# Nanobody side chains on a ferritin/DPS domain surface

A protein surface that mixes nonpolar and charged groups poses a chemical problem: a binder must cover the former without stripping water from the latter and leaving them unpaired. Here the surface belongs to a ferritin/DPS domain-containing protein from Robinsoniella, and the binder is a nanobody of 113 residues. All structures are models, and the effects on binding are predicted from them rather than measured.

Target sequence: MMQNNSGSTRPVANPDPYPPIKVSRKNPYYAEMLYPAIRAQESEMTAITTYLYQHWILSDRFSDLGKTLMAISKVEMFHLYTIGELITMLGGDPKLANNACECWNADAIDYCQEVHHILAANIASEEGAAAFYQQTAKEIKDPCVSAVLNRLALDEILHVQIFREFLESDKRSV

Starting nanobody: DVQLQASGGGSVQAGGSLRLSCVASQNIFKNYPAGWYRQVPGSQRERVALIGSDTTYYAGSVEGRFTISRDNAKNSIYLQMNNLKPEDSAVYYCRADIFRFYWGQGTQVTVSS

Co-folded model of the target and the binder:
Amino acid sequence: MMQNNSGSTRPVANPDPYPPIKVSRKNPYYAEMLYPAIRAQESEMTAITTYLYQHWILSDRFSDLGKTLMAISKVEMFHLYTIGELITMLGGDPKLANNACECWNADAIDYCQEVHHILAANIASEEGAAAFYQQTAKEIKDPCVSAVLNRLALDEILHVQIFREFLESDKRSV
Amino acid sequence: DVQLQASGGGSVQAGGSLRLSCVASQNIFKNYPAGWYRQVPGSQRERVALIGSDTTYYAGSVEGRFTISRDNAKNSIYLQMNNLKPEDSAVYYCRADIFRFYWGQGTQVTVSS
Repeated sequence: MMQNNSGSTRPVANPDPYPPIKVSRKNPYYAEMLYPAIRAQESEMTAITTYLYQHWILSDRFSDLGKTLMAISKVEMFHLYTIGELITMLGGDPKLANNACECWNADAIDYCQEVHHILAANIASEEGAAAFYQQTAKEIKDPCVSAVLNRLALDEILHVQIFREFLESDKRSV
Repeated sequence: DVQLQASGGGSVQAGGSLRLSCVASQNIFKNYPAGWYRQVPGSQRERVALIGSDTTYYAGSVEGRFTISRDNAKNSIYLQMNNLKPEDSAVYYCRADIFRFYWGQGTQVTVSS
């Protein structure tokens, strides 16, 4: 389980425990509903890699933001793992390729280096992910799956809050 | 940003047919799940049909009467609605599922008895 308290920066995961990663029964229909979270150009894989890139290019000037981005990328890595587990248990294939067999690749990464753009884009992406997890949890009738998705949404909501706080702090610092 | 344009609604007598169309501004339907939803005023939107990789899914109330399909060359999905009933009257929306939801503006279907 991802531990969100490093003792050096803010928590980057919701404090509630993650529920067990399990499903009530196989349901390839529910696997189809989860595929976007790992296959889309705005997916968990994209969040992981984009936040790592941003950590590398921002850490010299924005040390706290750089550390926070790395920590958040690890939370998104756990989200990717979790969704891959659910897809597999539901009878799907967690390969990182869309329905046309086009593999996920680095063109998905946002290589912008300007911090205001970075924070605004990250907020928008996290809001989209939170809404996706919340709505998908409502549409899926498997309570085990729904509980996991709702819990992942709590992390995304926290990430929105964190990036907003950095955006407000940066406006004052400029 | 992805924009979806739904069309094909209208009025029809019970037992009739309609075909709804949804065109995306970007080439997305070949790559990602998409579906049709409907909403009666005062109710939440309900899923009517979903098209994934090689499979389709239908709500029980429409199975055997409705068919979802995809034309990747036209970047479009369709809903063929046969043997329509008054309870099928609703605003029909298309949605694309790309780790966020993109909705069409809706198209009205009215089935008179």

Numbering runs sequentially along each chain, without an antibody scheme. Each trial mutates the best binder so far, called the reference, and is compared with it.

## Trial 1

For lysine 30 to arginine, in CDR1, the prediction is better binding. The starting nanobody cannot be placed reliably on the target, whereas Arg30 forms a salt bridge with target Glu102 and rests against target Ala100. Both side chains are positive, but the broad guanidinium group may be better able to pair with a carboxylate while covering a small nonpolar neighbor. This variant becomes the reference.

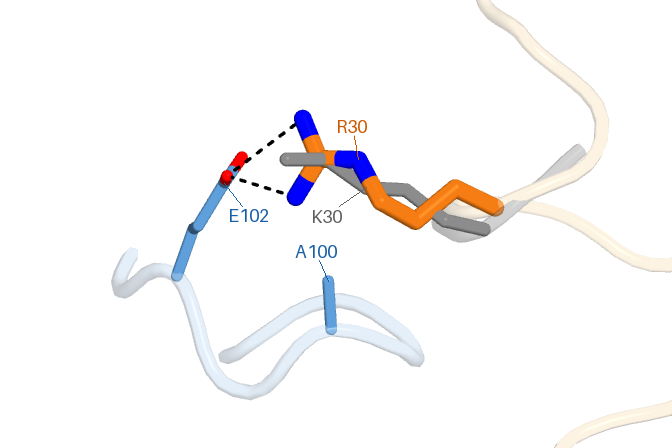
Lysine 30 to arginine beside target Ala100 and Glu102, with the old side chain gray, the new one orange and target residues blue. Dashes in these pictures mark polar contacts in a single prediction; the description keeps to bonds found in a majority of the models.

## Trial 2

In the phenylalanine 99 to methionine variant, predicted recognition of the target is much poorer. Phe99 of CDR3 occupies a pocket lined by target Pro36, Ala37, Glu42, Ser43, Glu44, Ala129, Phe132 and Tyr133. With methionine, the model finds no dependable binding arrangement. In this background, a flexible chain may anchor the loop less well than a rigid ring.

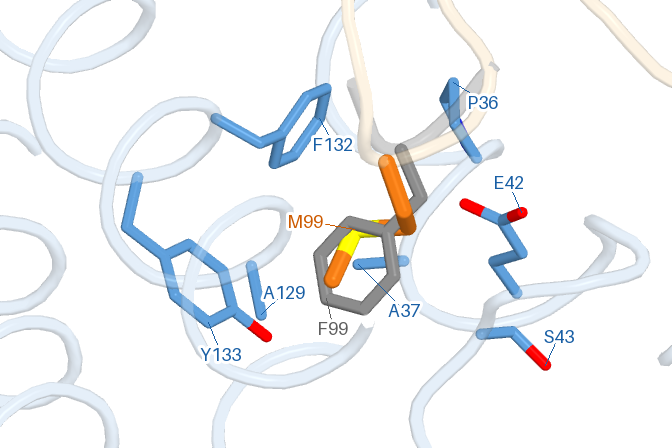
Phenylalanine 99 to methionine among target Pro36, Ala37, Glu42, Phe132 and Tyr133.

## Trial 3

If asparagine 31 is changed to leucine, threonine 55 to proline, aspartate 97 to tyrosine and phenylalanine 99 to tryptophan, the binder is expected to bind worse. In the reference, Asn31 of CDR1 lies against target Asn98 and shares a backbone hydrogen bond with target Asn99, while Thr55 and Asp97 only graze the target. The variant's placement is uncertain. Tryptophan may overfill the pocket, but the mutations cannot be judged separately.

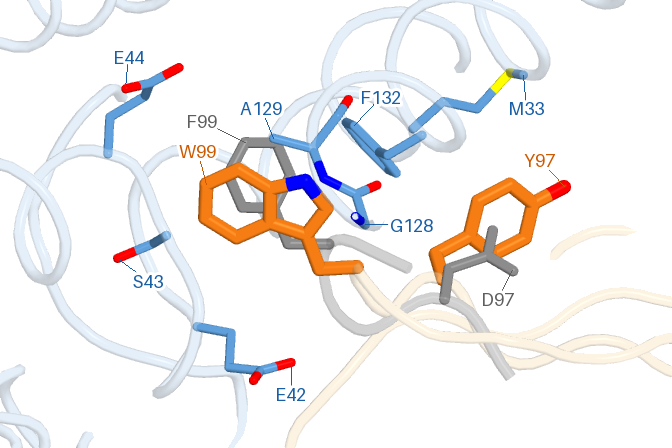
Phenylalanine 99 to tryptophan and aspartate 97 to tyrosine near target Met33, Glu42, Ala129 and Phe132.

## Trial 4

The predicted effect of tyrosine 57 to phenylalanine, in CDR2, is a reduction in binding. Both rings lie against target Tyr29, but only tyrosine can donate a hydrogen bond to that residue's backbone. Losing the bond plausibly accounts for the cost in this reference.

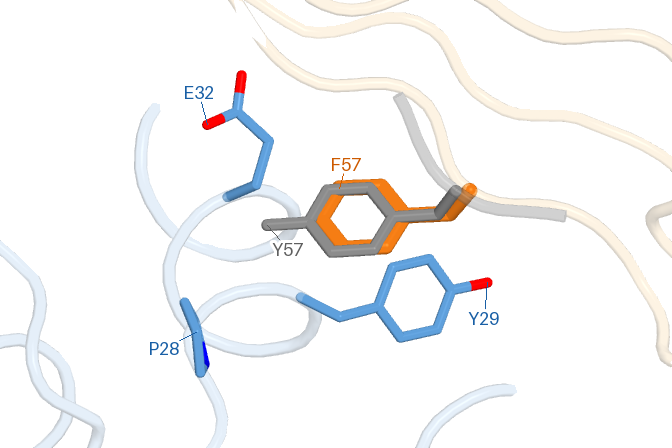
Tyrosine 57 to phenylalanine beside target Pro28, Tyr29 and Glu32.

## Trial 5

The CDR3 mutation isoleucine 98 to threonine greatly strengthens predicted binding. Ile98 brushes target Pro36 and Ala40, and Thr98 brushes target Pro36 and Phe132. Such light contacts do not explain the gain, although a smaller, more polar residue may help the loop settle around the adjacent Phe99. The new reference carries Arg30 and Thr98.

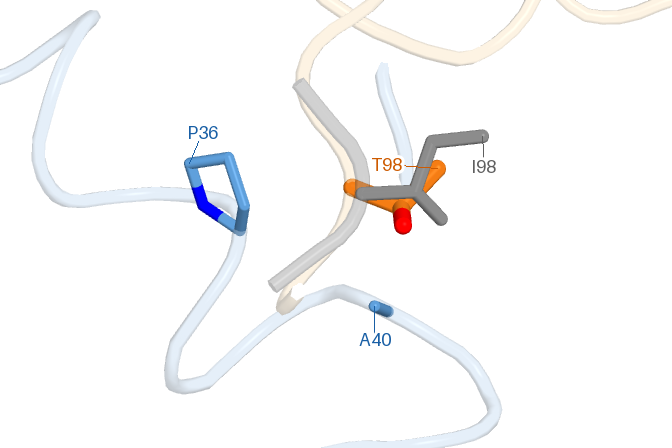
Isoleucine 98 to threonine near target Pro36 and Ala40.

## Trial 6

For tyrosine 57 to alanine, arginine 95 to glycine, threonine 98 to arginine and phenylalanine 99 to isoleucine, the prediction is much worse binding. The model no longer locates the binder with confidence. The mutations remove the ring that covers target Tyr29 and the salt bridge from Arg95 to target Glu139, while also reshaping the pocket residue and its neighbor. Any of these changes could contribute.

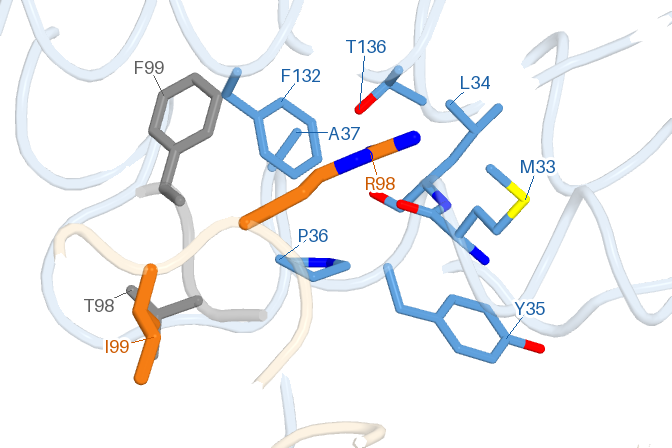
Phenylalanine 99 to isoleucine and threonine 98 to arginine, overlaid on the earlier design's pose near target Pro36, Ala37 and Phe132.

## Trial 7

In the variant combining arginine 30 to lysine, serine 53 to asparagine, threonine 55 to phenylalanine and tyrosine 57 to glutamate, predicted recognition is poorer. Lys30 keeps the salt bridge with target Glu102 but leaves target Ala100. In CDR2, Asn53 retains a backbone hydrogen bond to target Glu32 but loses contact with target Asn99. Phe55 gains packing on target Tyr29 and Glu32, while Glu57 makes no lasting contact.

Elsewhere, binder Asp97 approaches the like charge of target Glu139, and framework Arg47 loses its hydrogen bond to target Tyr29. The new aromatic contact apparently cannot offset these changes.

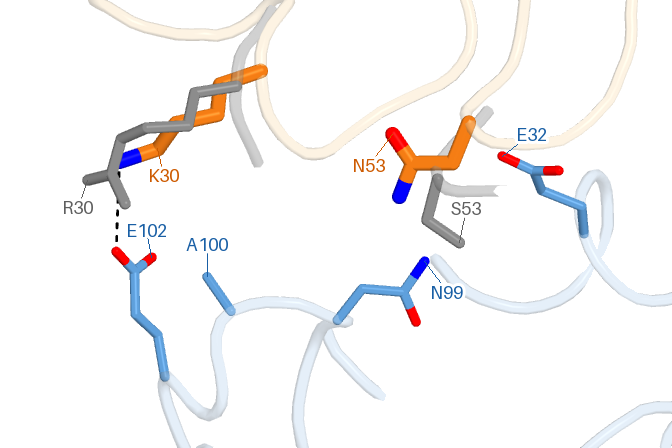
Serine 53 to asparagine and arginine 30 to lysine with target Glu32, Asn99, Ala100 and Glu102.

## Trial 8

If phenylalanine 29 is changed to leucine, aspartate 54 to serine, tyrosine 57 to phenylalanine and phenylalanine 99 to methionine, the binder is expected to bind better. Binder position 29 makes no stable contact before or after. Ser54 lightly meets target Glu32, and removing aspartate may relieve repulsion there. Phe57 spreads across target Pro28, Tyr29 and Glu32, while Met99 holds the pocket through target Pro36, Ala37, Glu42, Ala129 and Phe132. New hydrogen bonds join binder Ser53 to target Glu32 and the backbone of binder Tyr32 to target Asn99.

Phe57 and Met99 were each unfavorable alone, before Thr98 was present, so their effects may depend on context. By this stage, Tyr57 already lacks its earlier hydrogen bond. No single mutation can be credited, and all four enter the reference.

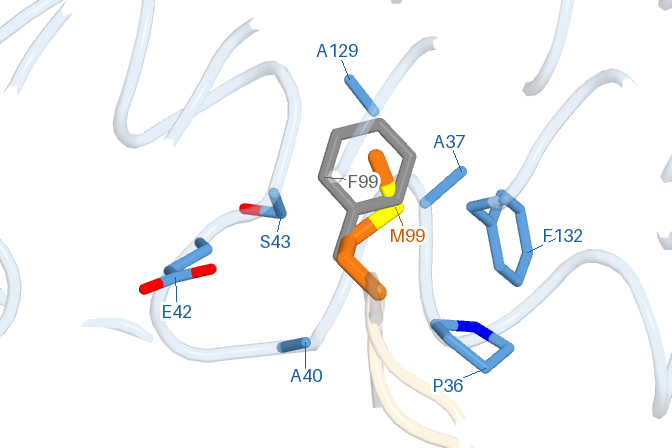
Phenylalanine 99 to methionine with target Pro36, Ala37, Glu42, Ala129 and Phe132.

## Trial 9

The predicted effect of arginine 30 to phenylalanine, serine 53 to aspartate, methionine 99 to leucine and phenylalanine 101 to isoleucine is a large reduction in binding. Asp53 gains a salt bridge with target Arg39, Leu99 stays in the pocket with new backbone hydrogen bonds, and Ile101 preserves contact with target Phe132 and Gln135. However, Phe30 cannot pair with the charge of target Glu102, and binder Asn31 and Tyr32 lose their backbone bonds to target Asn99. The CDR1 losses may outweigh the gains.

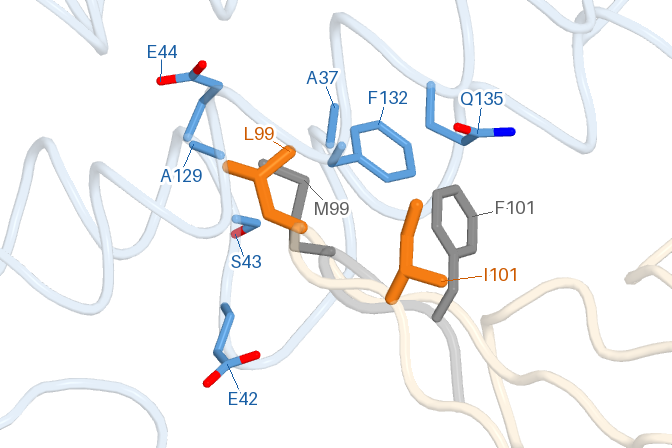
Methionine 99 to leucine and phenylalanine 101 to isoleucine near target Glu42, Ala129, Phe132 and Gln135.

## Trial 10

The CDR1 mutation alanine 34 to serine leaves predicted binding about the same. Neither side chain engages the target steadily, so the added hydroxyl gains no partner there. The backbone bond from binder Tyr32 to target Asn99 disappears without evident cost. The reference keeps alanine.

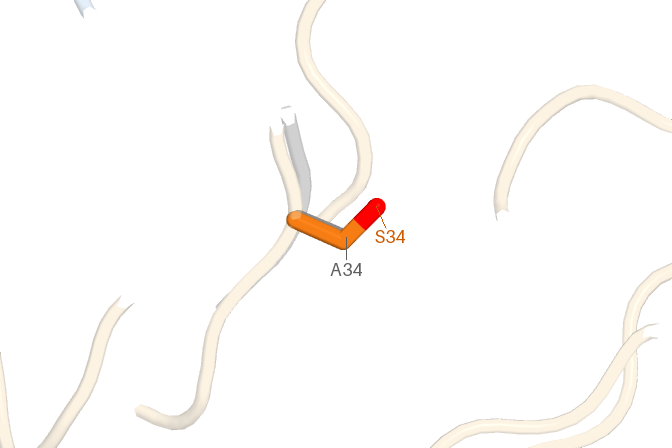
Alanine 34 to serine, with no target residue close enough to draw.

## Trial 11

For threonine 56 to alanine, in CDR2, the prediction is essentially no change. Neither residue has a persistent contact with the target. Binder Ser53 loses its hydrogen bonds to target Glu32, which suggests that they contribute little or are compensated. The reference keeps threonine.

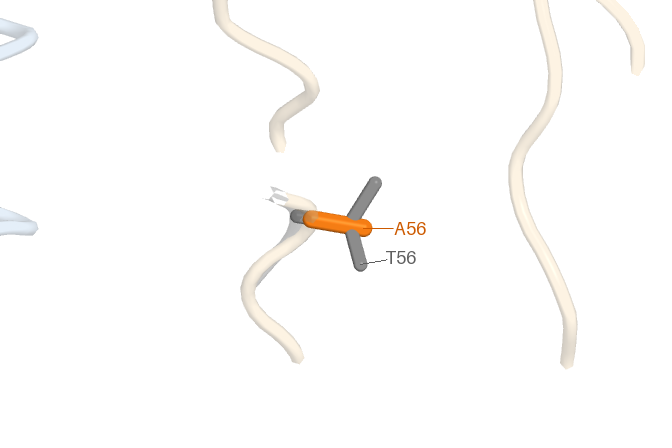
Threonine 56 to alanine, with no target residue within drawing range.

## Trial 12

In the variant combining proline 33 to arginine, leucine 50 to arginine, methionine 99 to glutamate and arginine 100 to tryptophan, predicted recognition is much poorer. No credible arrangement of the complex emerges. In the reference, Pro33 meets target Pro36, Leu50 meets target Tyr29, and Arg100 skims target Glu42. The mutations put charges at nonpolar contacts, and Glu99 would probably face repulsion from target Glu42 and Glu44.

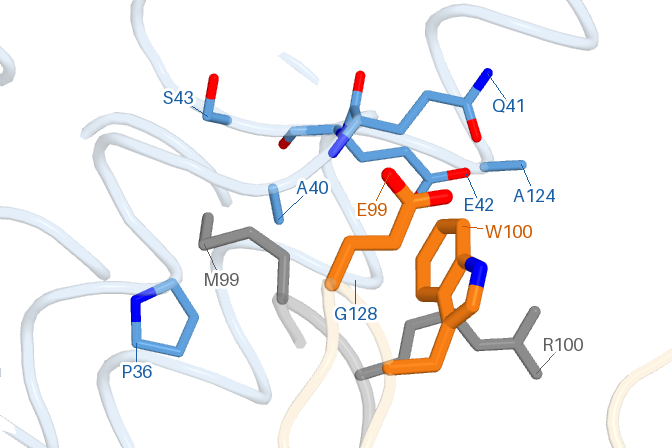
Methionine 99 to glutamate and arginine 100 to tryptophan, overlaid on the earlier design's pose near target Pro36, Ala40 and Glu42.

## Trial 13

If arginine 30 is changed to aspartate, the binder is expected to bind far worse. Asp30 holds neither target Ala100 nor Glu102, and binder Asn31 and Tyr32 lose their backbone bonds to target Asn99. This single mutation supports the inference that a long, positive side chain secures CDR1 here, whereas a short, negative one is repelled by the glutamate.

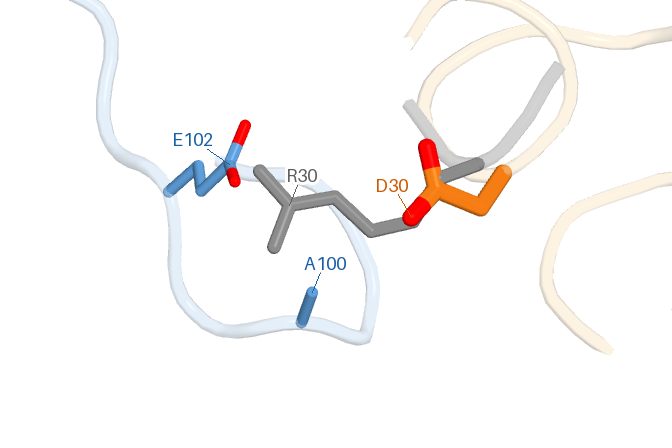
Arginine 30 to aspartate beside target Ala100 and Glu102.

## Trial 14

The predicted effect of arginine 30 to asparagine, serine 53 to phenylalanine, serine 54 to asparagine and phenylalanine 57 to tryptophan is a large reduction in binding. Phe53 reaches target Tyr35, Arg39 and Asn98, and Asn54 hydrogen-bonds to target Asn99. However, Trp57 retains only target Tyr29, and neutral Asn30 gives up the salt bridge. The CDR1 backbone bonds again vanish, consistent with Arg30 helping to position that loop.

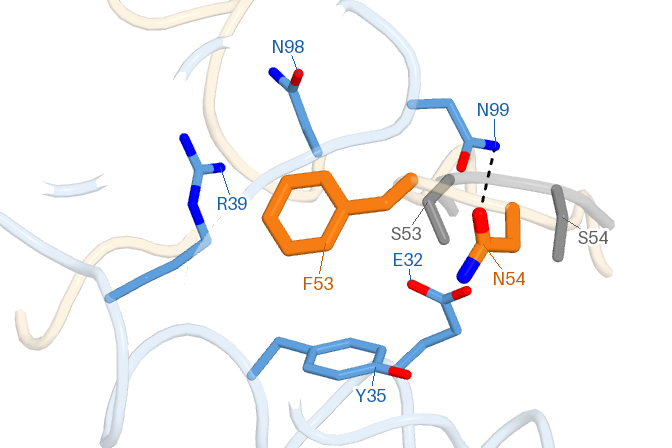
Serine 53 to phenylalanine and serine 54 to asparagine with target Glu32, Tyr35, Arg39, Asn98 and Asn99.

## Trial 15

The combination of leucine 50 to valine, threonine 55 to histidine, phenylalanine 57 to tryptophan and methionine 99 to arginine greatly weakens predicted binding. Val50 stays on target Tyr29 and His55 reaches target Pro28, but Trp57 covers less of that patch than Phe57, and binder Arg47 loses its packing on target Tyr29 and Met33. Arg99 forms a salt bridge with target Glu44 and hydrogen bonds to the pocket's backbone. These may not repay the cost of burying a charge, although the mutation is not tested alone.

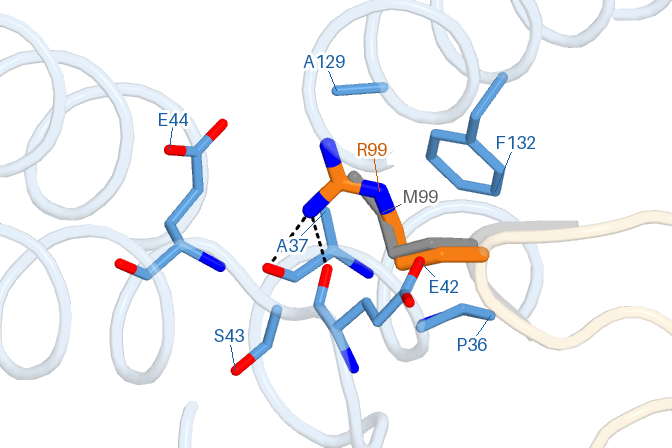
Methionine 99 to arginine among target Ala37, Glu42, Glu44, Ala129 and Phe132.

## Trial 16

For asparagine 31 to isoleucine, tyrosine 32 to histidine, leucine 50 to glutamine and methionine 99 to glycine, the prediction is much worse binding. Ile31 and His32 lose the CDR1 contacts with target Asn98 and Asn99, and Gln50 leaves target Tyr29. Gly99 has no side chain to fill the pocket and only skirts its walls. New hydrogen bonds elsewhere, including binder Tyr37 to target Glu139, apparently do not replace the lost packing.

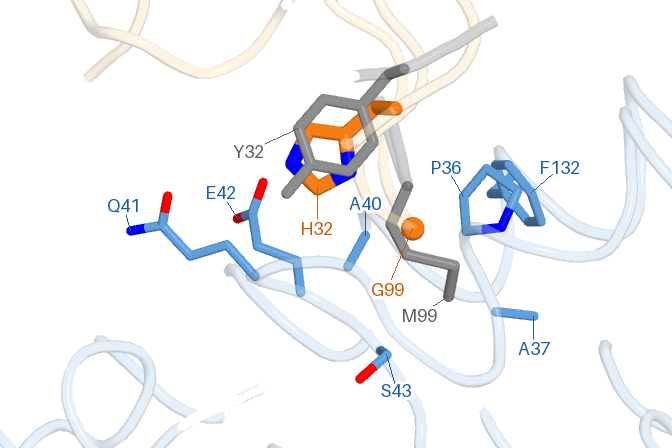
Methionine 99 to glycine and tyrosine 32 to histidine near target Pro36, Ala37, Ala40, Glu42 and Phe132.

## Trial 17

In the asparagine 31 to phenylalanine variant, predicted recognition is much poorer. Phe31 keeps the contact with target Asn98 and the backbone bond to target Asn99, and adds packing on target Ala100 and Glu102. The contacts alone do not explain the loss. A bulky ring may crowd this polar loop or shield the glutamate from water.

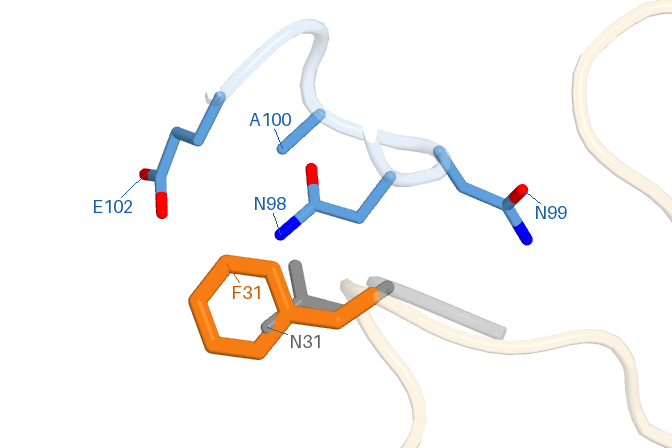
Asparagine 31 to phenylalanine beside target Asn98, Asn99, Ala100 and Glu102.

## What the predictions favor

The best design overall comes from trial 8 and carries Leu29, Arg30, Ser54, Phe57, Thr98 and Met99. It has a confidently modelled interface and is predicted to bind far better than the starting nanobody.

Final nanobody: DVQLQASGGGSVQAGGSLRLSCVASQNILRNYPAGWYRQVPGSQRERVALIGSSTTFYAGSVEGRFTISRDNAKNSIYLQMNNLKPEDSAVYYCRADTMRFYWGQGTQVTVSS

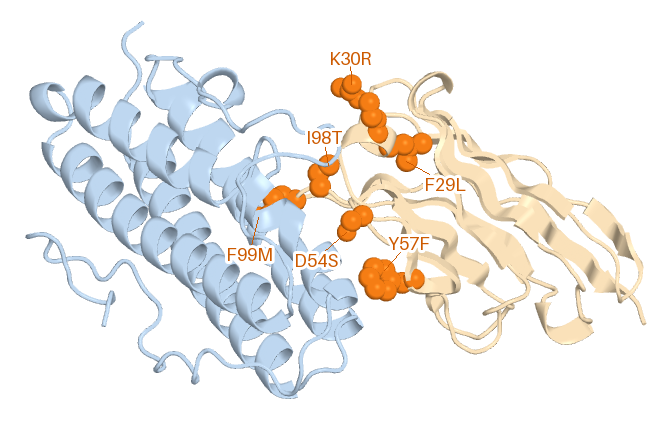
The final complex, with the target pale blue, the binder pale orange and side chains that differ from the start as orange spheres.

In CDR1, the predictions favor arginine at position 30, facing target Glu102 and Ala100, and the small, polar Asn31 against the target's Asn98–Asn99 loop. Binder Tyr32 and Pro33 extend the contact to target Ala40 and Pro36.

In CDR3, they favor threonine over isoleucine at 98 and a hydrophobic side chain at 99, either phenylalanine or, in the final background, methionine. Binder Phe101 covers target Phe132 and Gln135, while Arg95 and framework Arg47 pair with target Glu139. In CDR2, Leu50 and a tyrosine or phenylalanine at 57, depending on context, cover target Tyr29. Binder positions 34 and 56 tolerate the small changes tried.

The clearest features to avoid are a negative charge at binder position 30 and a bulky ring at 31. Charge or glycine at 99 and tryptophan at 57 also appear unfavorable, though only in combined mutations. Additional contacts alone do not ensure better predicted binding.